Mutating a minibinder against a Nocardioides cupin domain-containing protein

Target sequence: MEEPTYLPGLIGMLEPFEDKPRAQNVLVAQDAHVVLFEFAAGQTLHEHQAHHAVIVQCLAGHLRFEVGGAEHDLRPGDLIHLPPKLPHAVHALDDSTMTVTMLVAGER

Starting binder sequence: MSYEEVKELFGERVLTILYAEQLNVRGKKKTKEPVILEPVKVGGLHLIPYYLNGKLYAKIYNEEENKRYTFLIDFKKEEFELIKQ

Computed backbone of the complex, before any changes:
């Protein structure tokens, strides 16, 4: 059985790049991987897709999430689930911190 | 090589780590030298991701086999090209 992992202090951990958000792997467990994103206001994570289904959460700030021809606001406490390989894009309205949890259960 | 072929060779964790590095690749601007990213160890594999001319590459050293691989990585197309030495 895998040991628990404790990750304090995710908000403010990263500095965004000058011209795009910064991403970092912060948890790589057997059944889930978490990528942390830090945005400066106005930055965009342009349309892309993940191989796995994902859960996206805003931890701080305000993001505009674009998927399937729709827009969703993500503020702290908001969550969106995406099935595998669904194209999406994210635009920061404010300095923002976002997590993406990749659902990789059963992979070794 | 396909996503599944690389997964079978190196495991899923290698792929998800490299995926996050691809999200950090900056532009298609030409660079004269590779930009070396943070090395990562996954079991007996040592990964050195880098980008060159807006493309993500990874050097992977398998310490048990004493073998080295270099891949050009494209997660959008899910294409992984082994670069011959």
């Amino acid at each position: 059985m895998e040991e628990p992992t404790y990750l304090p202090g995710l908000i403010g951990m990263l500095e965004p790049f000058e011209d795009k958000p910064r991403a970092q792997n912060v948890l790589v467990a057997q059944d889930a991987h978490v990528v942390l994103f830090e945005f400066a206001a106005g930055q965009t994570l342009h349309e892309h897709q993940a191989h796995h289904a994902v859960i996206v959460q805003c931890l701080a700030g305000h993001l505009r999430f674009e998927v399937g021809g729709a827009e969703h606001d993500l503020r702290p406490g908001d969550l969106i689930h995406l099935p595998p390989k669904l194209p999406h894009a994210v635009h920061a309205l404010d300095d923002s911190t976002m997590t993406v949890t990749m659902l990789v259960a059963g992979e070794r | 090589m396909s996503y599944e072929e690389v997964k079978e060779l190196f495991g899923e964790r290698v792929l998800t780590i490299l995926y996050a590095e691809q999200l950090n690749v900056r532009g298609k601007k030409k660079t004269k030298e590779p930009v070396i990213l943070e090395p990562v160890k996954v079991g007996g594999l040592h990964l050195i991701p880098y980008y060159l001319n807006g493309k993500l590459y990874a050097k992977i050293y398998n310490e048990e086999e004493n073998k080295r691989y270099t891949f050009l990585i494209d997660f959008k197309k899910e294409e992984f090209e082994l670069i011959k030495q």

All structures and binding effects here are model predictions, and experiments might show something different.

1. The starting binder is the first baseline. Its G11 makes no steady contact, L23 and N24 rest on the target's A23, F37 and F17, and R26 forms a salt bridge with target D19. What follows from G to E at position 11, L to Y at 23, N to W at 24 and R to E at 26?

Prediction: Computed binding goes down sharply, with no reliable bound arrangement. Crowding and charge reversal are plausible causes, but their effects cannot be separated.

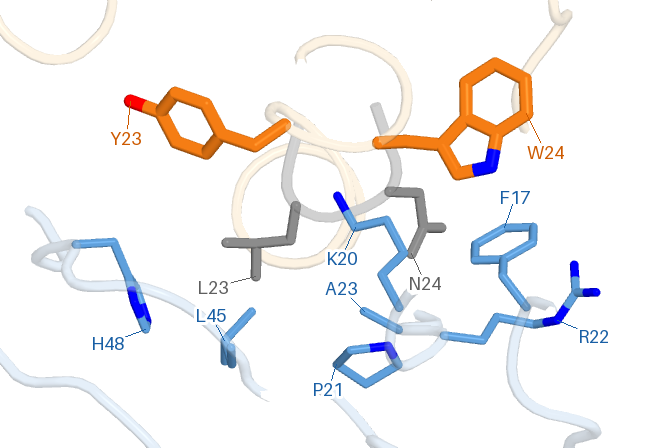
Binder mutations L23Y and N24W are overlaid on the baseline pose near target F17, K20 and A23, with old side chains gray, new ones orange and target residues blue. The close-ups each come from a single predicted structure, whose polar contacts are dashed; the description keeps to bonds found in a majority of the models.

2. Y3, in the binder's first helix, lies against target H51 and hydrogen-bonds to H52. What does Y to V at position 3 do?

Prediction: It is predicted to be very damaging, leaving the complex uncertain. Valine probably lacks the reach and polar tip to engage these histidines.

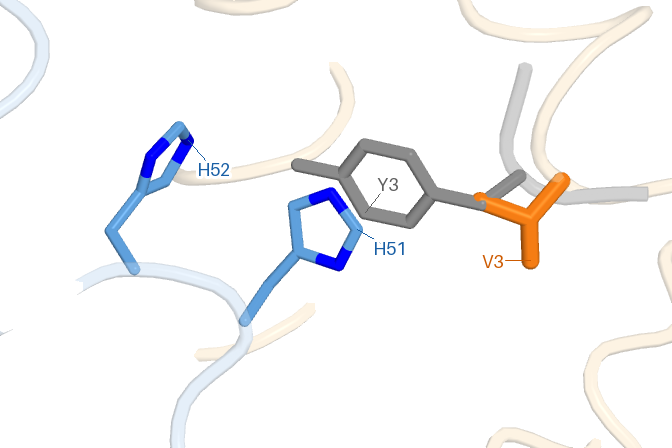
Binder mutation Y3V is shown with target H51 and H52.

3. R13, in the binder's second helix, leans on target V28 and H33. How does R to I at position 13 fare?

Prediction: It is predicted to weaken binding, and no dependable pose emerges. A branched, wholly nonpolar side chain may suit this site poorly.

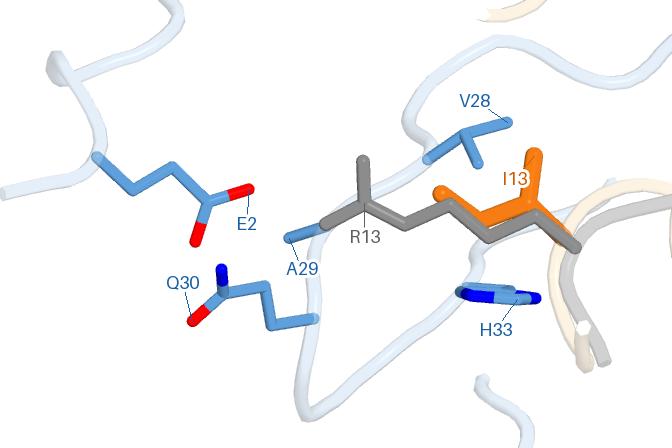
Binder mutation R13I is shown with target V28 and H33.

4. What about R to L at position 13, again replacing the arginine that meets target V28 and H33?

Prediction: Binding is predicted to weaken greatly, again without a trustworthy pose. Leucine suits helices well, so the missing polar end seems a likelier cause than helix strain.

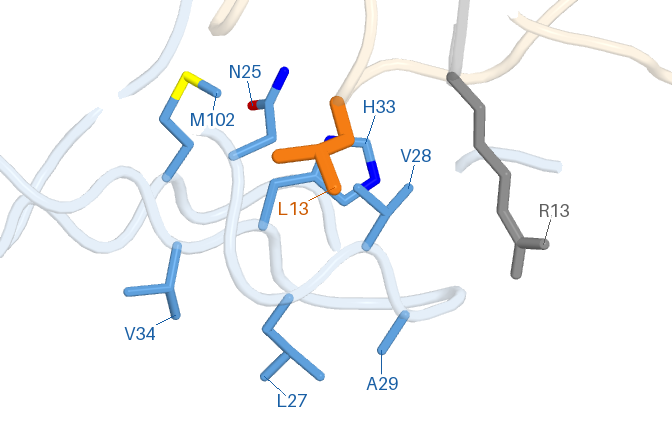
Binder mutation R13L is overlaid on the baseline pose near target V28 and H33.

5. Binder T16, in the second helix, hydrogen-bonds to target H33 and contacts M102. What is the effect of T to A at position 16?

Prediction: It is predicted to be neutral, and the baseline stays. A16 still touches H33, and its backbone hydrogen-bonds to target N25. Binder E12 gains contact with H33, while R13 loses it and A20 leaves target V35. These shifts may cancel out.

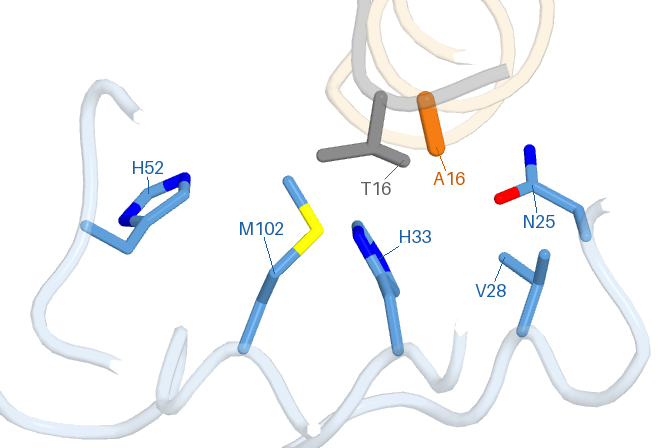
Binder mutation T16A is shown with target N25, H33 and M102.

6. Binder K7 pairs with target E107, E12 hydrogen-bonds to H52, R13 meets V28, and A20 touches V35. What comes of K to I at position 7, E to R at 12, R to W at 13 and A to Y at 20?

Prediction: The set is predicted to impair binding severely, and placement becomes unreliable. Lost polar contacts or added bulk could be responsible.

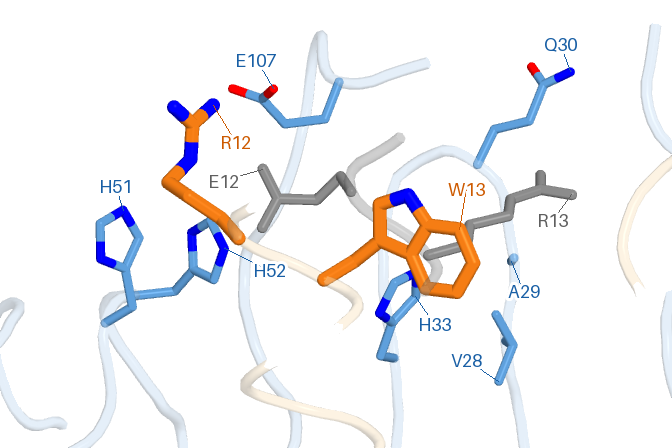
Binder mutations E12R and R13W are overlaid on the baseline pose near target H33, H52 and E107.

7. Binder Y3 and E12 hydrogen-bond to target H52, R13 contacts H33, and Y19, in the second helix, sits on A50 and M102. How do Y to S at position 3, E to D at 12, R to K at 13 and Y to H at 19 perform together?

Prediction: Computed binding drops steeply, with no clear pose. Every replacement is shorter, so several contacts may slip out of reach.

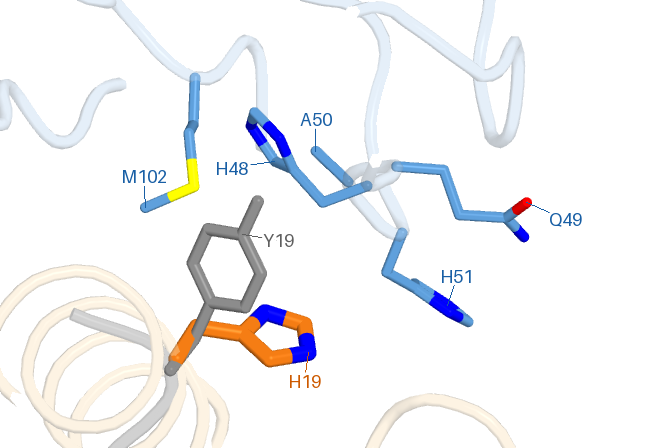
Binder mutation Y19H is overlaid on the baseline pose near target A50 and M102.

8. Binder E4 grazes target H51, R13 meets V28, R26 pairs with D19, and E78, on a strand, bonds to H51 and K85. What happens with E to D at position 4, R to K at 13, R to H at 26 and E to K at 78?

Prediction: The variant is predicted to be highly deleterious and has no dependable pose. Repulsion between binder K78 and target K85 is one possible cause, untested alone.

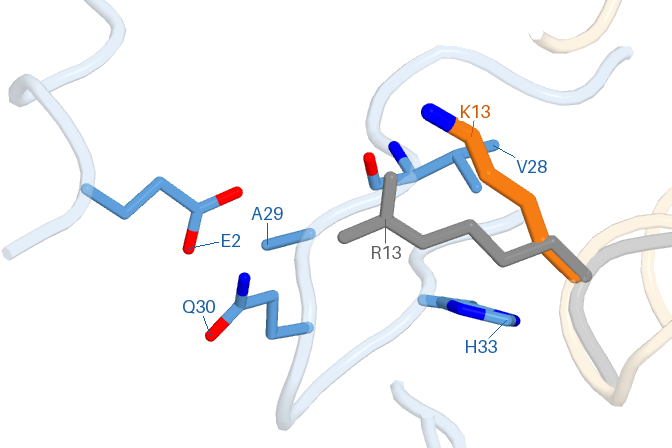
Binder mutation R13K is overlaid on the baseline pose near target V28 and H33.

9. N24, late in the binder's second helix, contacts target F17 and hydrogen-bonds to the backbone of A23. What does N to E at position 24 bring?

Prediction: It is predicted to weaken binding greatly, leaving the interface undefined. Glutamate cannot donate a side-chain hydrogen bond, and its charge may sit badly beside F17.

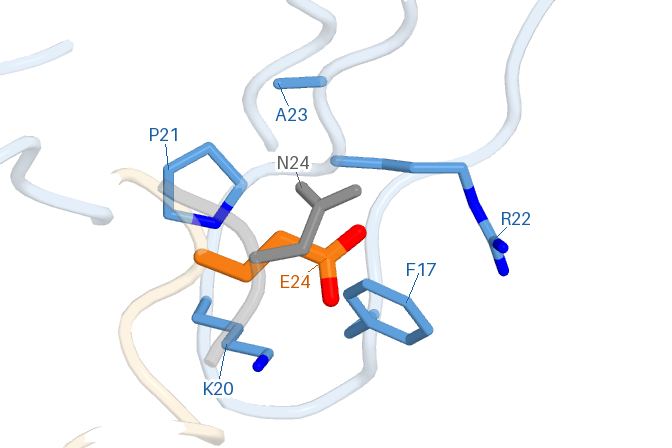
Binder mutation N24E is shown with target F17 and A23.

10. Binder Y19 rests on target A50 and M102 and hydrogen-bonds to the Q49 backbone. How does Y to K at position 19 fare?

Prediction: Computed binding goes far down, and no reliable complex results. A flexible, charged chain probably cannot replace a ring on this nonpolar patch.

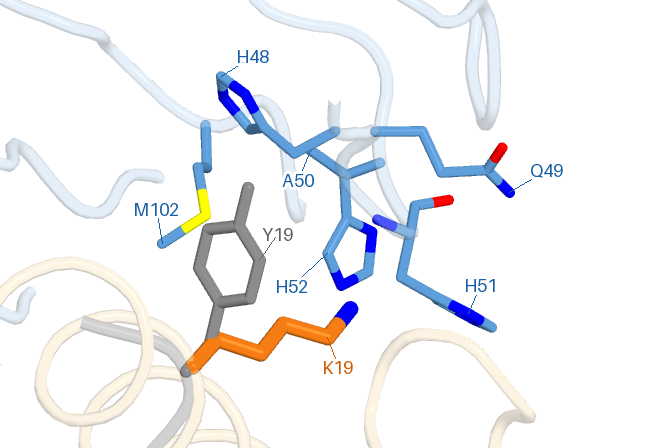
Binder mutation Y19K is overlaid on the baseline pose near target Q49, A50 and M102.

11. How does Y to W at position 19 fare, replacing the same tyrosine beside target Q49, A50 and M102?

Prediction: It is predicted to strengthen binding greatly and becomes the baseline. W19 keeps the Q49 hydrogen bond and extends its packing to target V35, F37 and H48, so the larger ring likely fills the pocket better. Binder L23 gains target L45 but loses its backbone bond to K20, while binder R13 and A20 let go of H33 and V35, respectively.

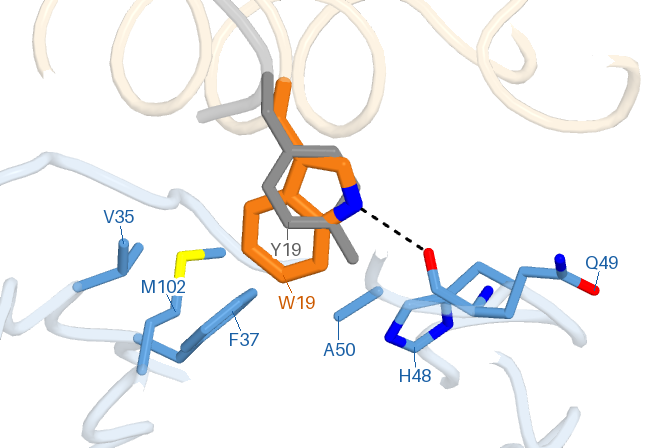
Binder mutation Y19W is shown with target V35, F37, H48, Q49, A50 and M102.

12. Binder R13 now contacts only target V28. What is the result of R to Y at position 13?

Prediction: It is predicted to be very damaging, with no credible pose. Like isoleucine and leucine, tyrosine removes the charge, which may matter here, though the contacts do not show why.

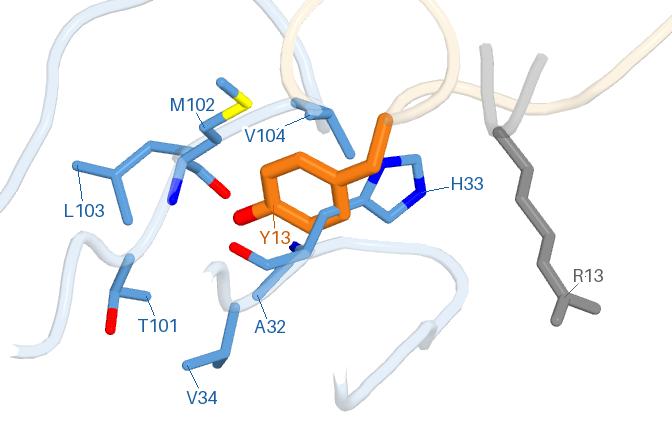
Binder mutation R13Y is overlaid on the baseline pose near target H33 and M102.

13. Binder L23 nestles against target F37, L45 and H48, loop residues K28 and K76 lie near K20 and Q49, respectively, and E78 pairs with K85. What follows from L to G at position 23, K to R at 28, K to E at 76 and E to K at 78?

Prediction: Together they are predicted to impair binding heavily, leaving placement uncertain. Lost leucine packing and the broken salt bridge are both suspects.

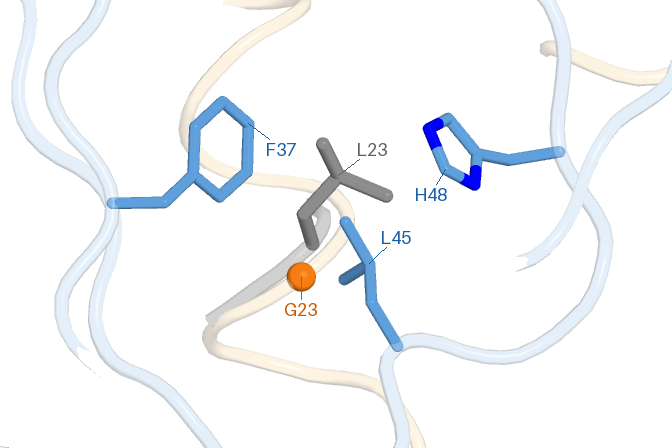
Binder mutation L23G is overlaid on the baseline pose near target F37, L45 and H48.

14. R26, in the loop after the binder's second helix, now only brushes target K20. What does R to Q at position 26 do?

Prediction: It is predicted to be beneficial and joins the baseline. Q26 lies against target H46 and hydrogen-bonds to the backbone of H46 and E47. Binder L23 regains its bond to K20, and A20 meets target A23. A neutral amide probably suits this backbone edge and avoids like charge near K20.

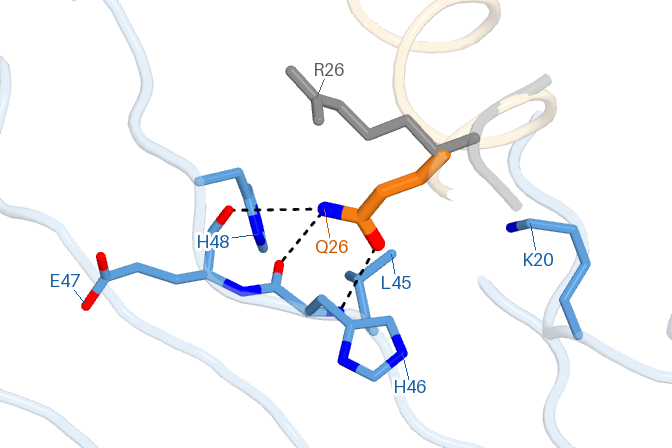
Binder mutation R26Q is shown with target K20, H46 and E47.

15. V25, ending the binder's second helix, has only marginal contact with target K20. What is the effect of V to F at position 25?

Prediction: Computed binding goes down. F25 makes no more contact than valine did, while binder Q26 gains target L45 but loses its bond to E47. The ring may disturb the neighboring loop.

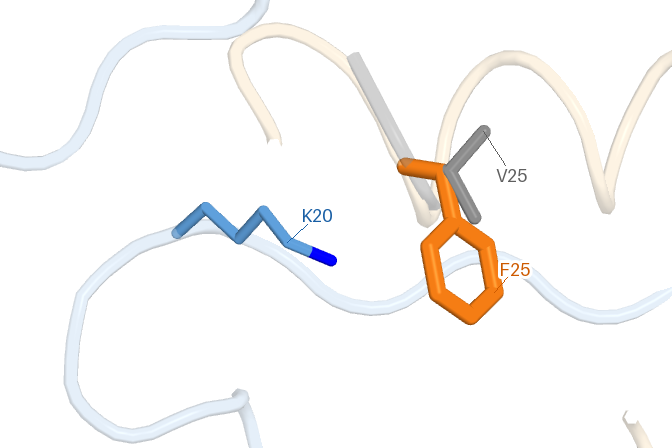
Binder mutation V25F is shown with target K20.

16. Binder K76, in a loop, skims target Q49. What comes of K to F at position 76?

Prediction: It is predicted to be tolerated, with no clear gain, and is not kept. F76 contacts target H48, Q49 and P87, and its backbone hydrogen-bonds to Q49. Binder W19 loses H48, but the contacts do not fully explain why the additions bring no benefit.

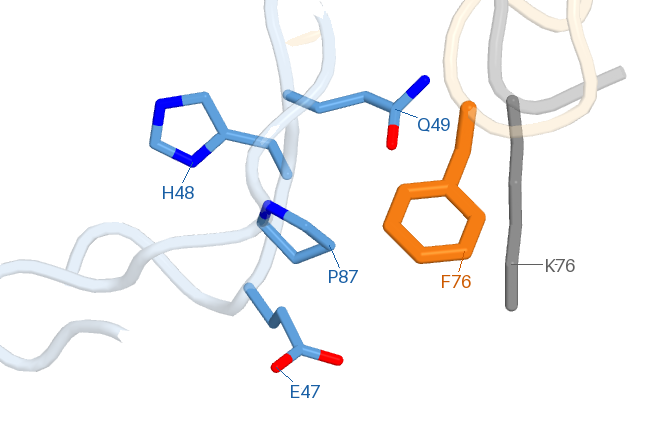
Binder mutation K76F is shown with target H48, Q49 and P87.

17. Binder E4 and I17 graze target H51 and N25, respectively, R13 rests on V28, and V40, on a strand, has no steady contact. How do E to D at position 4, R to E at 13, I to N at 17 and V to Q at 40 perform together?

Prediction: They are predicted to improve binding, and all enter the baseline. N17 hydrogen-bonds to target N25, E13 keeps V28, D4 and Q40 contribute little or no contact, and binder W19 loses H48. The new hydrogen bond may help, but no mutation can be credited alone.

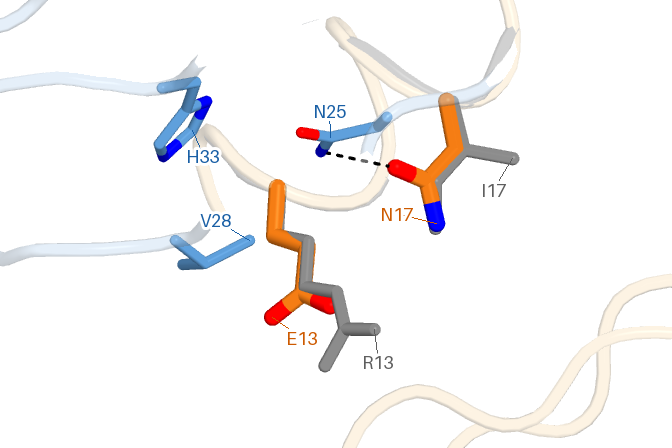
Binder mutations R13E and I17N are shown with target N25, V28 and H33.

18. Binder Y3 and E78 engage target H51, while A20 and N24 meet target A23. What happens with Y to N at position 3, A to Y at 20, N to I at 24 and E to D at 78?

Prediction: The combination is predicted to be strongly deleterious, with no reliable pose. Lost hydrogen bonds and crowding at position 20 could each contribute.

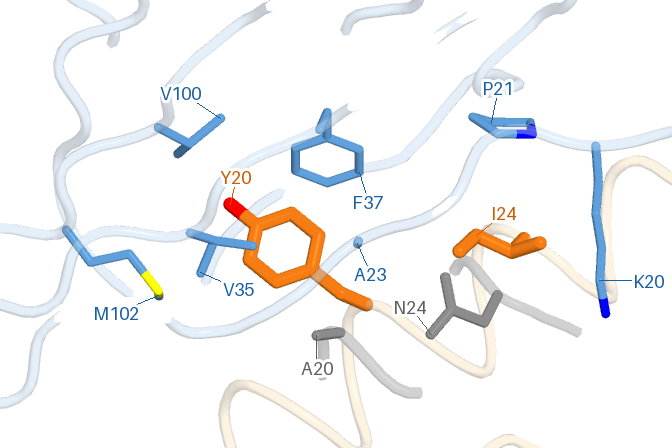
Binder mutations N24I and A20Y are shown with target K20, A23, V35 and F37.

The best design is variant 17, which carries E4D, R13E, I17N, Y19W, R26Q and V40Q. It has a confidently modelled interface and is predicted to bind far better than the start.

Final binder sequence: MSYDEVKELFGEEVLTNLWAEQLNVQGKKKTKEPVILEPQKVGGLHLIPYYLNGKLYAKIYNEEENKRYTFLIDFKKEEFELIKQ

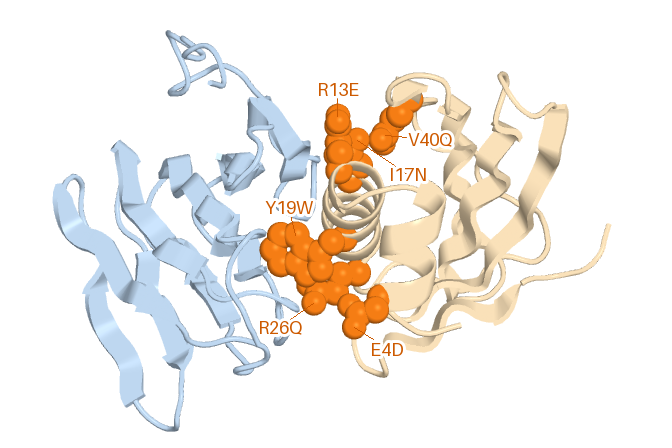
The final complex shows the target in pale blue and the binder in pale orange, with side chains that differ from the start as orange spheres.

The predictions favor an interface carried by the binder's second helix, with a large aromatic at position 19, preferably tryptophan, against target V35, F37, A50 and M102. Binder L23 adds nonpolar packing on F37, L45 and H48. Neutral amides suit the polar edges: binder N24 at the backbone of target A23, Q26 at H46 and E47, and, less certainly, N17 at N25. Binder Y3, E12 and E78 hold target H51, H52 and K85, though only Y3 was tested alone. Position 13 appears to prefer a long, charged side chain, while position 16 accepts threonine or alanine.

The predictions argue against valine at binder position 3, isoleucine, leucine or tyrosine at 13, lysine at 19, glutamate at 24 and phenylalanine at 25. Tyrosine at 20 and lysine at 78 also look unfavorable, although they appeared only alongside other mutations.